# An antibody Fv against bacterial ribosomal protein bS18

The target is the bacterial small ribosomal subunit protein bS18.

Target sequence: MNKKVKTNCYFCEKNKIPSYKEVDEIAKFVSERARIVGRYKTGVCAKHQRKLTIAVKRTRHLGLLPFSVKI

Starting Fv, with each chain numbered sequentially: VH: EVQLEESGPELVKPGASVKISCKASGYTFTEYAINWLRQKPGQGLEWIGWVTSDDTEYNEKFKDKATLTADTSSSIVYMHLSSLTSDDNAVYFCTRSNPGAVAAYWGEGTLLTVSS VL: DILMTQTPLSLPVSLGDQASISCRSSQSLKSSNGYTFLEWYLQKPGQSPTLLIYKISDRFSGVPDRFSGSGSGTDFTLKISRVEAEDLGVYYCFQYHKGQFTFGAGTKLEVK

Computed backbone of the complex, before any changes:
């Protein structure tokens, strides 16, 4: 039985790869304290979670990840 | 204090190459990207690319002109410019981001003069 | 590509006047999160640019409150409520959107 994380991967469903160029998409998966939300809460698959981690790091390094992402 | 110390002015001949440096201090080097921009005499600013300890990305206009590297152990980024012409005459700036701001801290600029 | 158009290109003022500088983007800079990376810089003669405003309206540390930014979508404005001599120089707007980093051509604020 899956634990909800397997219902719909946003990136699989949209046929997209996490990218710092799409800050709006990245921000959906980052908490108000700028931490990546775990895949078991978001349903993001393991492959895309690894790519999301890289994208969030780049977004943060470029100053594109605001402190209050859920305004 | 965040400081970005750029290398001194360069005077070079057409066709030469040059390597400009930007030494970062006052923060954890690996946590921020460094952007490079240029400003031709009397003109505005152009983004060249960014570099981190792990990655780079270039403005397509500069991909055959500029190569960006980082030396994490020394906290220095480098920009190598090749096949120089008078069109490359400019001041070159390195910048660092701040949360919410793309270019919050600026180096003093490196003047490049390509003399004919 | 996203173009940033500044008006005016030259803005002569008397010290103590209000000043208003416009920046218009060729595409909307709105995002679903309300985050817009629209920034204003001042470059004084012979110096590097310095950040004044980020996220449309947030003043960077140390920037006097006579500077204010506003706007949305494609139209953005920097206002200086009372111009001082230290405010003279060239003002640039800047945007980041979806991998594109673009500056306006600049507005020279100078004494009449």
């Amino acid at each position: 039985m899956n634990k909800k994380v397997k219902t719909n991967c946003y990136f699989c469903e949209k046929n997209k790869i996490p990218s710092y160029k799409e800050v709006d998409e990245i921000a959906k998966f980052v908490s108000e304290r700028a931490r990546i939300v775990g895949r078991y809460k978001t349903g993001v698959c393991a492959k895309h979670q690894r790519k999301l981690t890289i994208a969030v790091k780049r977004t943060r390094h470029l100053g594109l990840l605001p402190f209050s992402v859920k305004i | 204090e965040v400081q970005l110390e750029e290398s001194g002015p360069e005077l070079v001949k057409p066709g030469a190459s040059v390597k400009i440096s930007c030494k970062a201090s006052g923060y954890t080097f690996t946590e921020y990207a460094i952007n490079w921009l240029r400003q031709k005499p009397g003109q505005g600013l152009e983004w060249i690319g960014w570099v981190t300890s792990d990655d780079t990305e270039y403005n397509e206009k500069f991909k055959d002109k500029a190569t960006l590297t980082a030396d994490t152990s020394s906290s220095i980024v480098y920009m190598h410019l090749s096949s120089l012409t008078s069109d490359d005459n400019a001041v070159y700036f390195c910048t660092r981001s701040n949360p919410g701001a793309v270019a919050a801290y600026w180096g003093e600029g490196t003047l490049l003069t390509v003399s004919s | 590509d996203i173009l940033m158009t500044q008006t005016p290109l030259s803005l002569p003022v008397s010290l103590g006047d209000q000043a208003s500088i416009s920046c218009r983007s060729s595409q909307s800079l709105k995002s679903s999160n309300g985050y817009t990376f629209l920034e204003w810089y001042l470059q004084k003669p012979g110096q590097s640019p310095t950040l004044l405003i980020y996220k449309i309206s947030d003043r960077f540390s140390g920037v006097p409150d006579r500077f204010s930014g506003s706007g949305s979508g494609t139209d953005f404005t920097l206002k200086i409520s009372r111009v001082e001599a230290e405010d003279l120089g060239v003002y640039y707007c800047f945007q980041y959107h979806k991998g594109q980093f673009t500056f306006g051509a600049g507005t020279k604020l100078e004494v009449k």

All structures and binding effects described here are predicted by computation; none has been measured.

## The residues around target Y20

Round 1 introduces VL Y96G/G99R, and the predicted loss of binding is large. In the starting design, VL Y96 in CDR3 lies against target Y20 and L64 and hydrogen-bonds to the Y20 backbone, while VL G99 just grazes target K21. The variant cannot be placed reliably on the target. Removing the ring may leave a cavity, and an arginine may be crowded or repelled beside K21, but the two effects cannot be separated. The starting design remains the parent sequence.

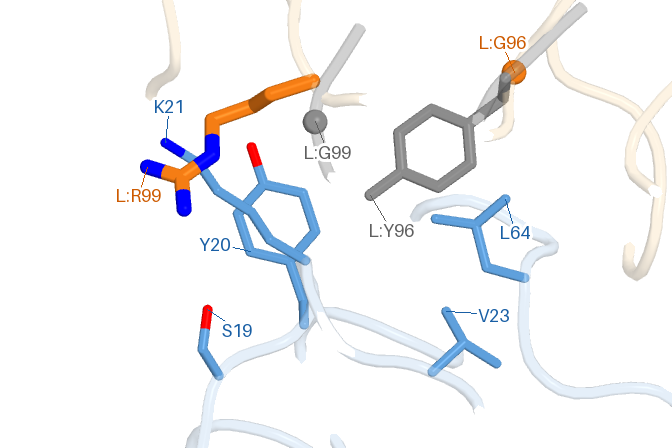
VL Y96G/G99R overlaid on the parent's pose near target Y20, K21 and L64, with old side chains gray, new ones orange and target residues blue. Dashes in these pictures mark polar contacts in a single prediction; the text goes by what most predictions agree on, which may be fewer bonds.

In round 2, VH T30Q/D55Y leaves predicted binding about the same. VH residue 30 in CDR1 bonds to target H61 through its backbone, which glutamine preserves. In CDR2, VH Y55 replaces a salt bridge to target R58 with packing against R58 and Y20, plausibly an even trade. Elsewhere, VH T52 settles against target H61 and VL Y96 loses its hydrogen bond. Neither substitution is kept.

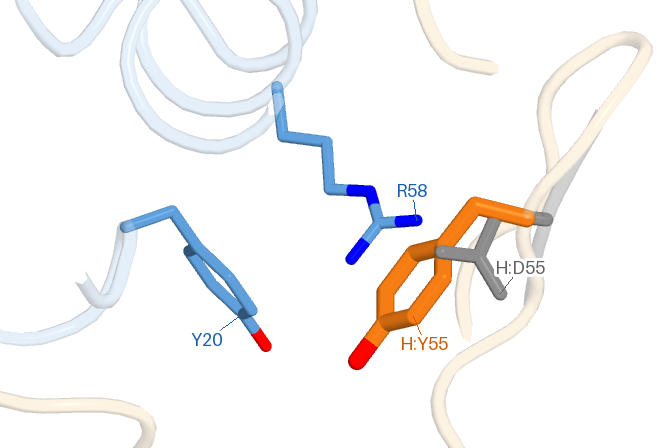
VH D55Y beside target Y20 and R58.

Round 3, VH W50D/VH V102S/VL S31N, is predicted to impair binding severely and is discarded. VH W50 in CDR2 normally hydrogen-bonds to target Y20 and rests against Y20, R58 and L62. VH V102 only brushes target L62 and L64, and VL S31 bonds to target D24. No dependable model of the new complex emerges. Putting a small charged group in place of a well-packed indole is the likeliest cause, though it is not tested alone.

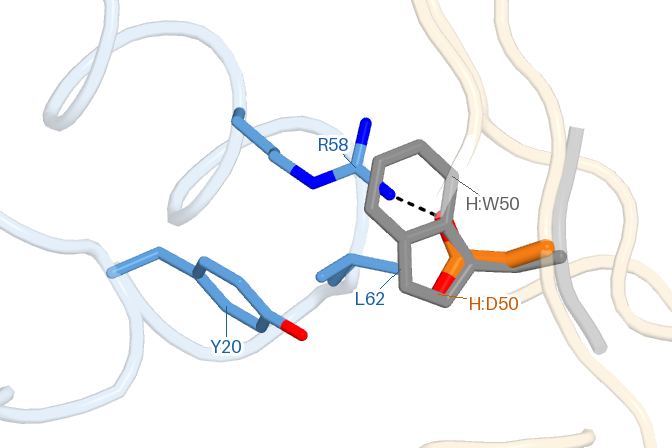
VH W50D among target Y20, R58 and L62.

## The loops facing target K21 and E22

With VL S32N/K98R in round 4, expected affinity is essentially unchanged. VL N32 keeps the CDR1 backbone hydrogen bond to target D24. In CDR3, VL K98 only skims target K21 and E22, whereas arginine lies along E22 and forms a salt bridge with it. The charges match, but the pair brings no net benefit, perhaps because water competes for such bridges. The parent sequence stands.

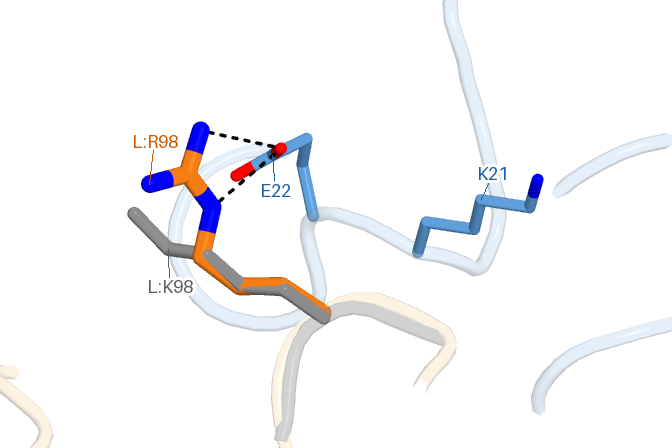
VL K98R next to target K21 and E22.

Round 5 tries VL Y96F/K98R and gives a predicted gain in binding. Phenylalanine gives up the hydrogen bond to the target Y20 backbone but keeps the ring against Y20 and L64. VL R98 again bridges to target E22, and its backbone now bonds to that of target K21. Since K98R was also in the neutral round 4, the gain may come from shedding a hydroxyl in nonpolar surroundings, or from the combination; neither substitution is isolated. Both enter the parent sequence.

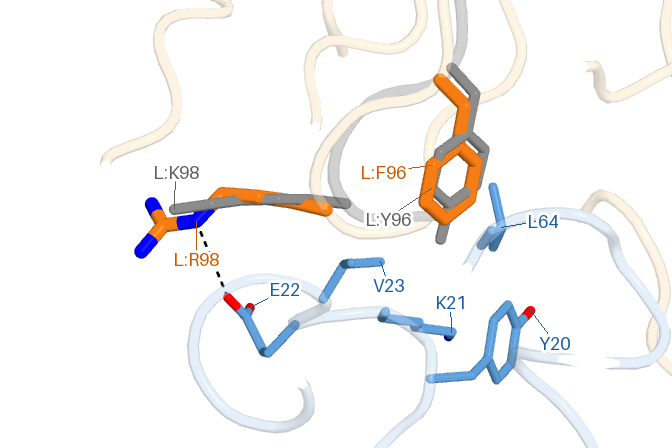
VL Y96F/K98R with target Y20, K21, E22, V23 and L64.

VH T52I/E57D/S97G, in round 6, makes no appreciable difference to predicted binding. In CDR2, the shorter VH D57 retains the hydrogen bond and packing with target Y20 and the salt bridge to K21, while VH I52 leans on target H61. In CDR3, VH G97 loses serine's bond to the H61 backbone and most of its contact with target L62. VL G99 gains a backbone bond to target K21, but VH T30 and D54 release target H61 and K57. These changes may cancel, and the set is not adopted.

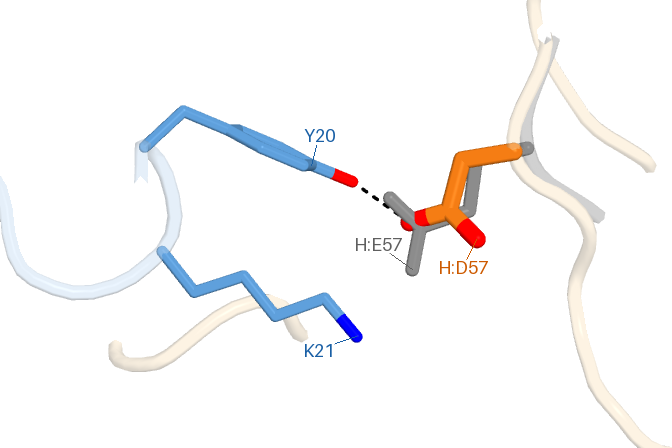
VH E57D beside target Y20 and K21.

Round 7 brings VH T52S/VL R98A/VL G99I, which is expected to reduce affinity sharply. There is no trustworthy bound structure, so only the old contacts offer clues. VH T52 hardly reaches target H61. Alanine cannot maintain the VL R98 bridge to target E22, and a branched isoleucine may not fit where VL G99 approaches target K21. As in round 1, replacing this glycine accompanies a large loss, again alongside other changes. The parent sequence is retained.

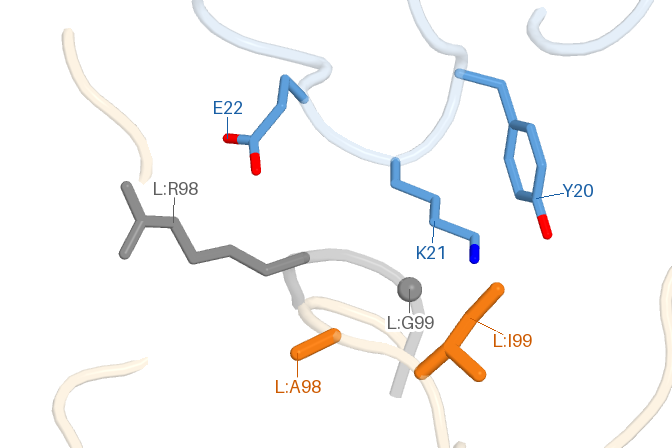
VL R98A/G99I overlaid on the parent's pose near target Y20, K21 and E22.

## Along the target from H61 to F67

Round 8 combines VH E57D/VL Y35R/VL F101W and is predicted to improve binding. VH D57 preserves the glutamate's contacts with target Y20 and K21. In CDR1, VL residue 35 shifts from target P66 to L65, presumably using arginine's aliphatic stem. In CDR3, VL W101 lightly touches target L62 as well as Y20, which the phenylalanine already grazed. The unchanged VH Y32 also comes to rest on target F67. No single contact clearly explains the gain, and all three substitutions join the parent sequence.

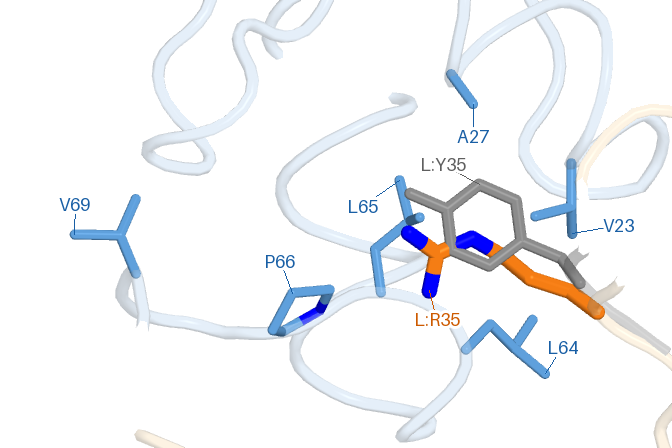
VL Y35R near target V23, A27, L64, L65, P66 and V69.

Predicted affinity holds level in round 9, with VH T52I/D55G/N98E. VH I52 sits against target H61, as the parent's threonine now does, and VH residue 98 stays at the fringe of target G63. VH G55 forfeits the salt bridge to target R58, while neighboring VH D54 exchanges its bridge to target K57 for a backbone bond to R58. The VH T30 bond to H61 also goes. These CDR2 salt bridges seem replaceable, but nothing is carried forward.

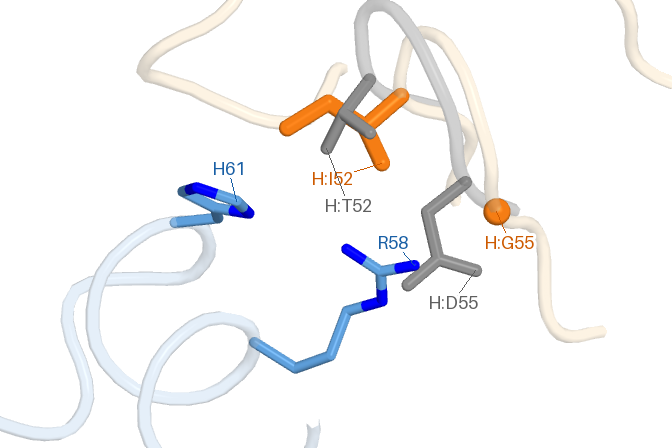
VH T52I/D55G with target R58 and H61.

Round 10 tests VH T56W/VH S97N/VL R35E, with no clear predicted gain or loss. VH W56 remains marginal to target R58 despite its bulk. VH N97 keeps the bond to the target H61 backbone and extends its packing from L62 to G63, and VH D55 draws closer to target R58. Against that, VL E35 leaves target L65, and VH T30, VH Y32 and VL F37 lose their contacts with target H61, F67 and V23, respectively. The added packing may offset the losses. The parent sequence is unchanged.

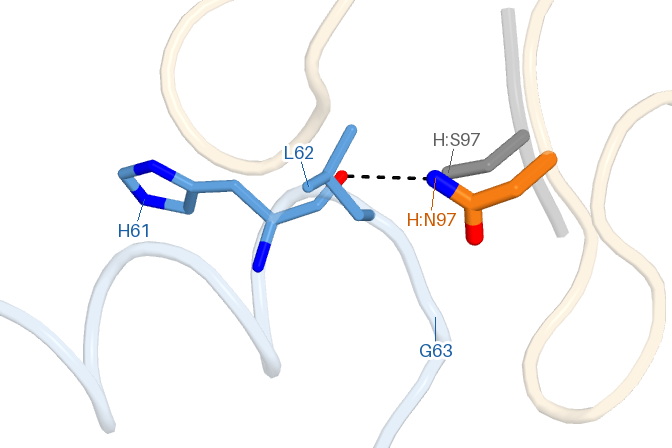
VH S97N beside target H61, L62 and G63.

In round 11, VH N98R/VH P99A/VL F37Y is expected to reduce affinity. Both VH CDR3 residues lose their faint contact with target G63. VL Y37 stays on target L64 and adds a bond to its backbone, but no longer meets V23. Although VL S32 gains a bond to target D24, packing is lost between VH Y32 and target F67, VL R35 and target L65, and VL F96 and target Y20. Either the added hydroxyl or a loop loosened without proline could disturb this nonpolar fit. The variant is dropped.

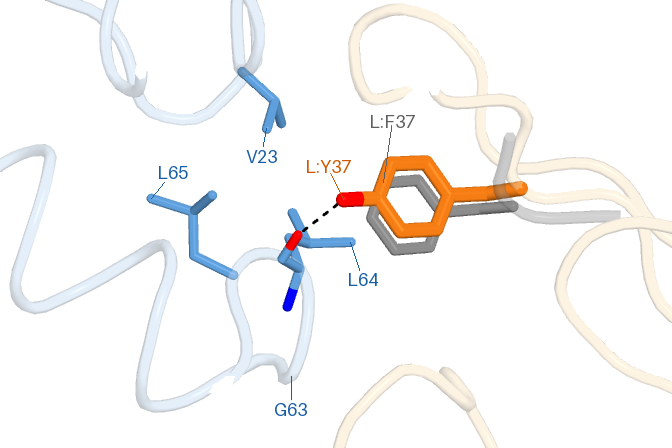
VL F37Y among target V23, G63, L64 and L65.

Round 12, VH P99F/VL F37L/VL R98P, gives a predicted loss of binding. VH F99 reaches target L65 and P66, but the smaller VL L37 holds only target L64, and VL P98 cannot bridge to target E22. The contacts of VH T30 with target H61 and VH Y32 with target F67 disappear too. This round and round 11 both replace VH P99 and VL F37, suggesting that at least one of them matters. None of these substitutions is kept.

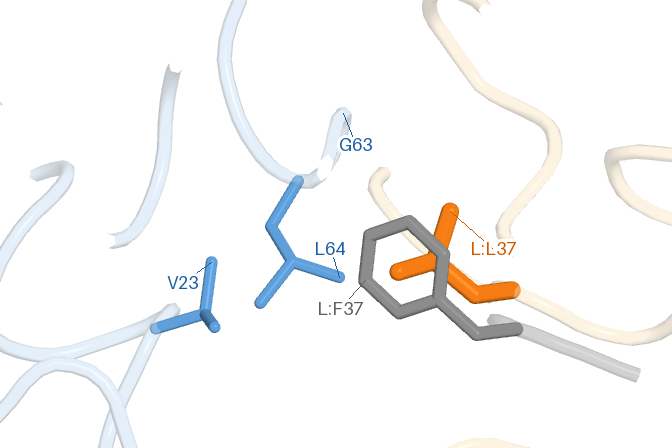
VL F37L near target V23, G63 and L64.

## The salt bridges and the target H61 backbone

For round 13, VH D54T/VH D57N/VL G99L is predicted to impair binding heavily, and no convincing bound arrangement is found. Neutral side chains cannot keep the salt bridges from VH D54 to target K57 and VH D57 to target K21. In the parent sequence, VL G99 also bonds backbone to backbone with K21. Arginine, isoleucine and leucine there have each accompanied a large loss, so the position may need glycine's small size or flexibility, although the lost charges could contribute here. The parent sequence stays.

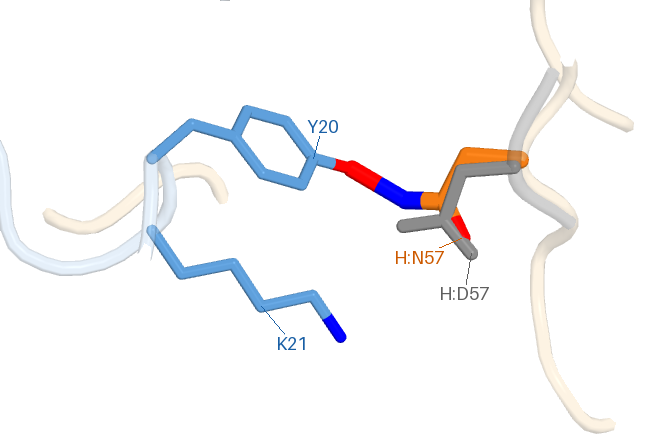
VH D57N beside target Y20 and K21.

Round 14 restores two starting residues with VL R35Y/R98K, and expected affinity scarcely moves. VL Y35 returns from target L65 to P66, and VL K98 now forms the salt bridge to target E22. The earlier gains therefore seem not to depend on these arginines, which points toward VL F96, VH D57 or VL W101 without distinguishing among them. The parent sequence keeps both arginines.

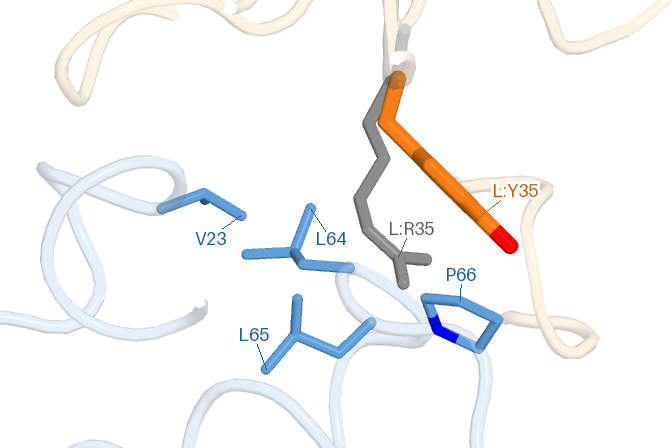
VL R35Y with target V23, L64, L65 and P66.

Round 15 makes VH A33S/VH S97A/VL R98G, and predicted binding is comparable to that of the parent sequence. In CDR1, VH S33 keeps the backbone pairing with target H61 and trades packing on H61 and L62 for a side-chain bond to the H61 backbone. VH A97 loses its own bond to that backbone but stays against L62, so one hydroxyl may stand in for the other. VL G98 gives up the bridge to target E22, and VH Y32 leaves target F67, without evident net cost. The substitutions are not adopted.

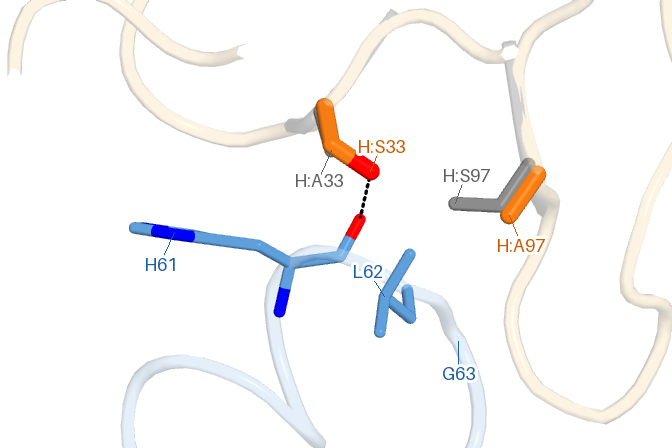
VH A33S/S97A beside target H61, L62 and G63.

## The interface as a whole

The best design is the parent sequence established in round 8, carrying VH E57D and VL Y35R/Y96F/K98R/F101W. It is predicted to bind better than the starting design, with moderate confidence in the modelled interface.

Final sequence: VH: EVQLEESGPELVKPGASVKISCKASGYTFTEYAINWLRQKPGQGLEWIGWVTSDDTDYNEKFKDKATLTADTSSSIVYMHLSSLTSDDNAVYFCTRSNPGAVAAYWGEGTLLTVSS VL: DILMTQTPLSLPVSLGDQASISCRSSQSLKSSNGRTFLEWYLQKPGQSPTLLIYKISDRFSGVPDRFSGSGSGTDFTLKISRVEAEDLGVYYCFQFHRGQWTFGAGTKLEVK

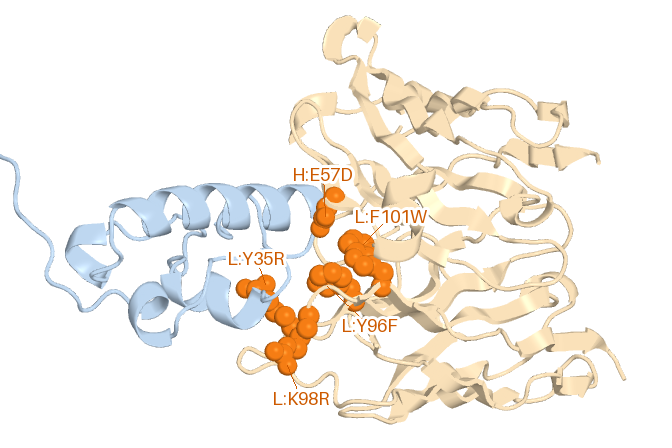
The final complex, with the target pale blue, the Fv pale orange and side chains that differ from the start shown as orange spheres.

The predictions favor aromatic side chains over the patch formed by target Y20, V23, L62 and L64: tryptophan at VH 50 and phenylalanine at VL 37 and VL 96. Backbone bonds from VH A33, VH G100 and VL G99 align the loops with target H61, G63 and K21. An acidic residue at VH 57 engages target Y20 and K21, while VL S31 and S32 hydrogen-bond to target D24.

There appears to be more freedom at VH 30, 52, 55 and 97 and at VL 35 and 98, and an extra salt bridge or hydrogen bond does not guarantee a predicted gain. Because substitutions always came in groups, the cautions are inferences. The predictions favor keeping VH P99 and VL F37 together, and argue most strongly against stripping the ring from VH 50 or VL 96, or putting a bulky side chain in place of VL G99.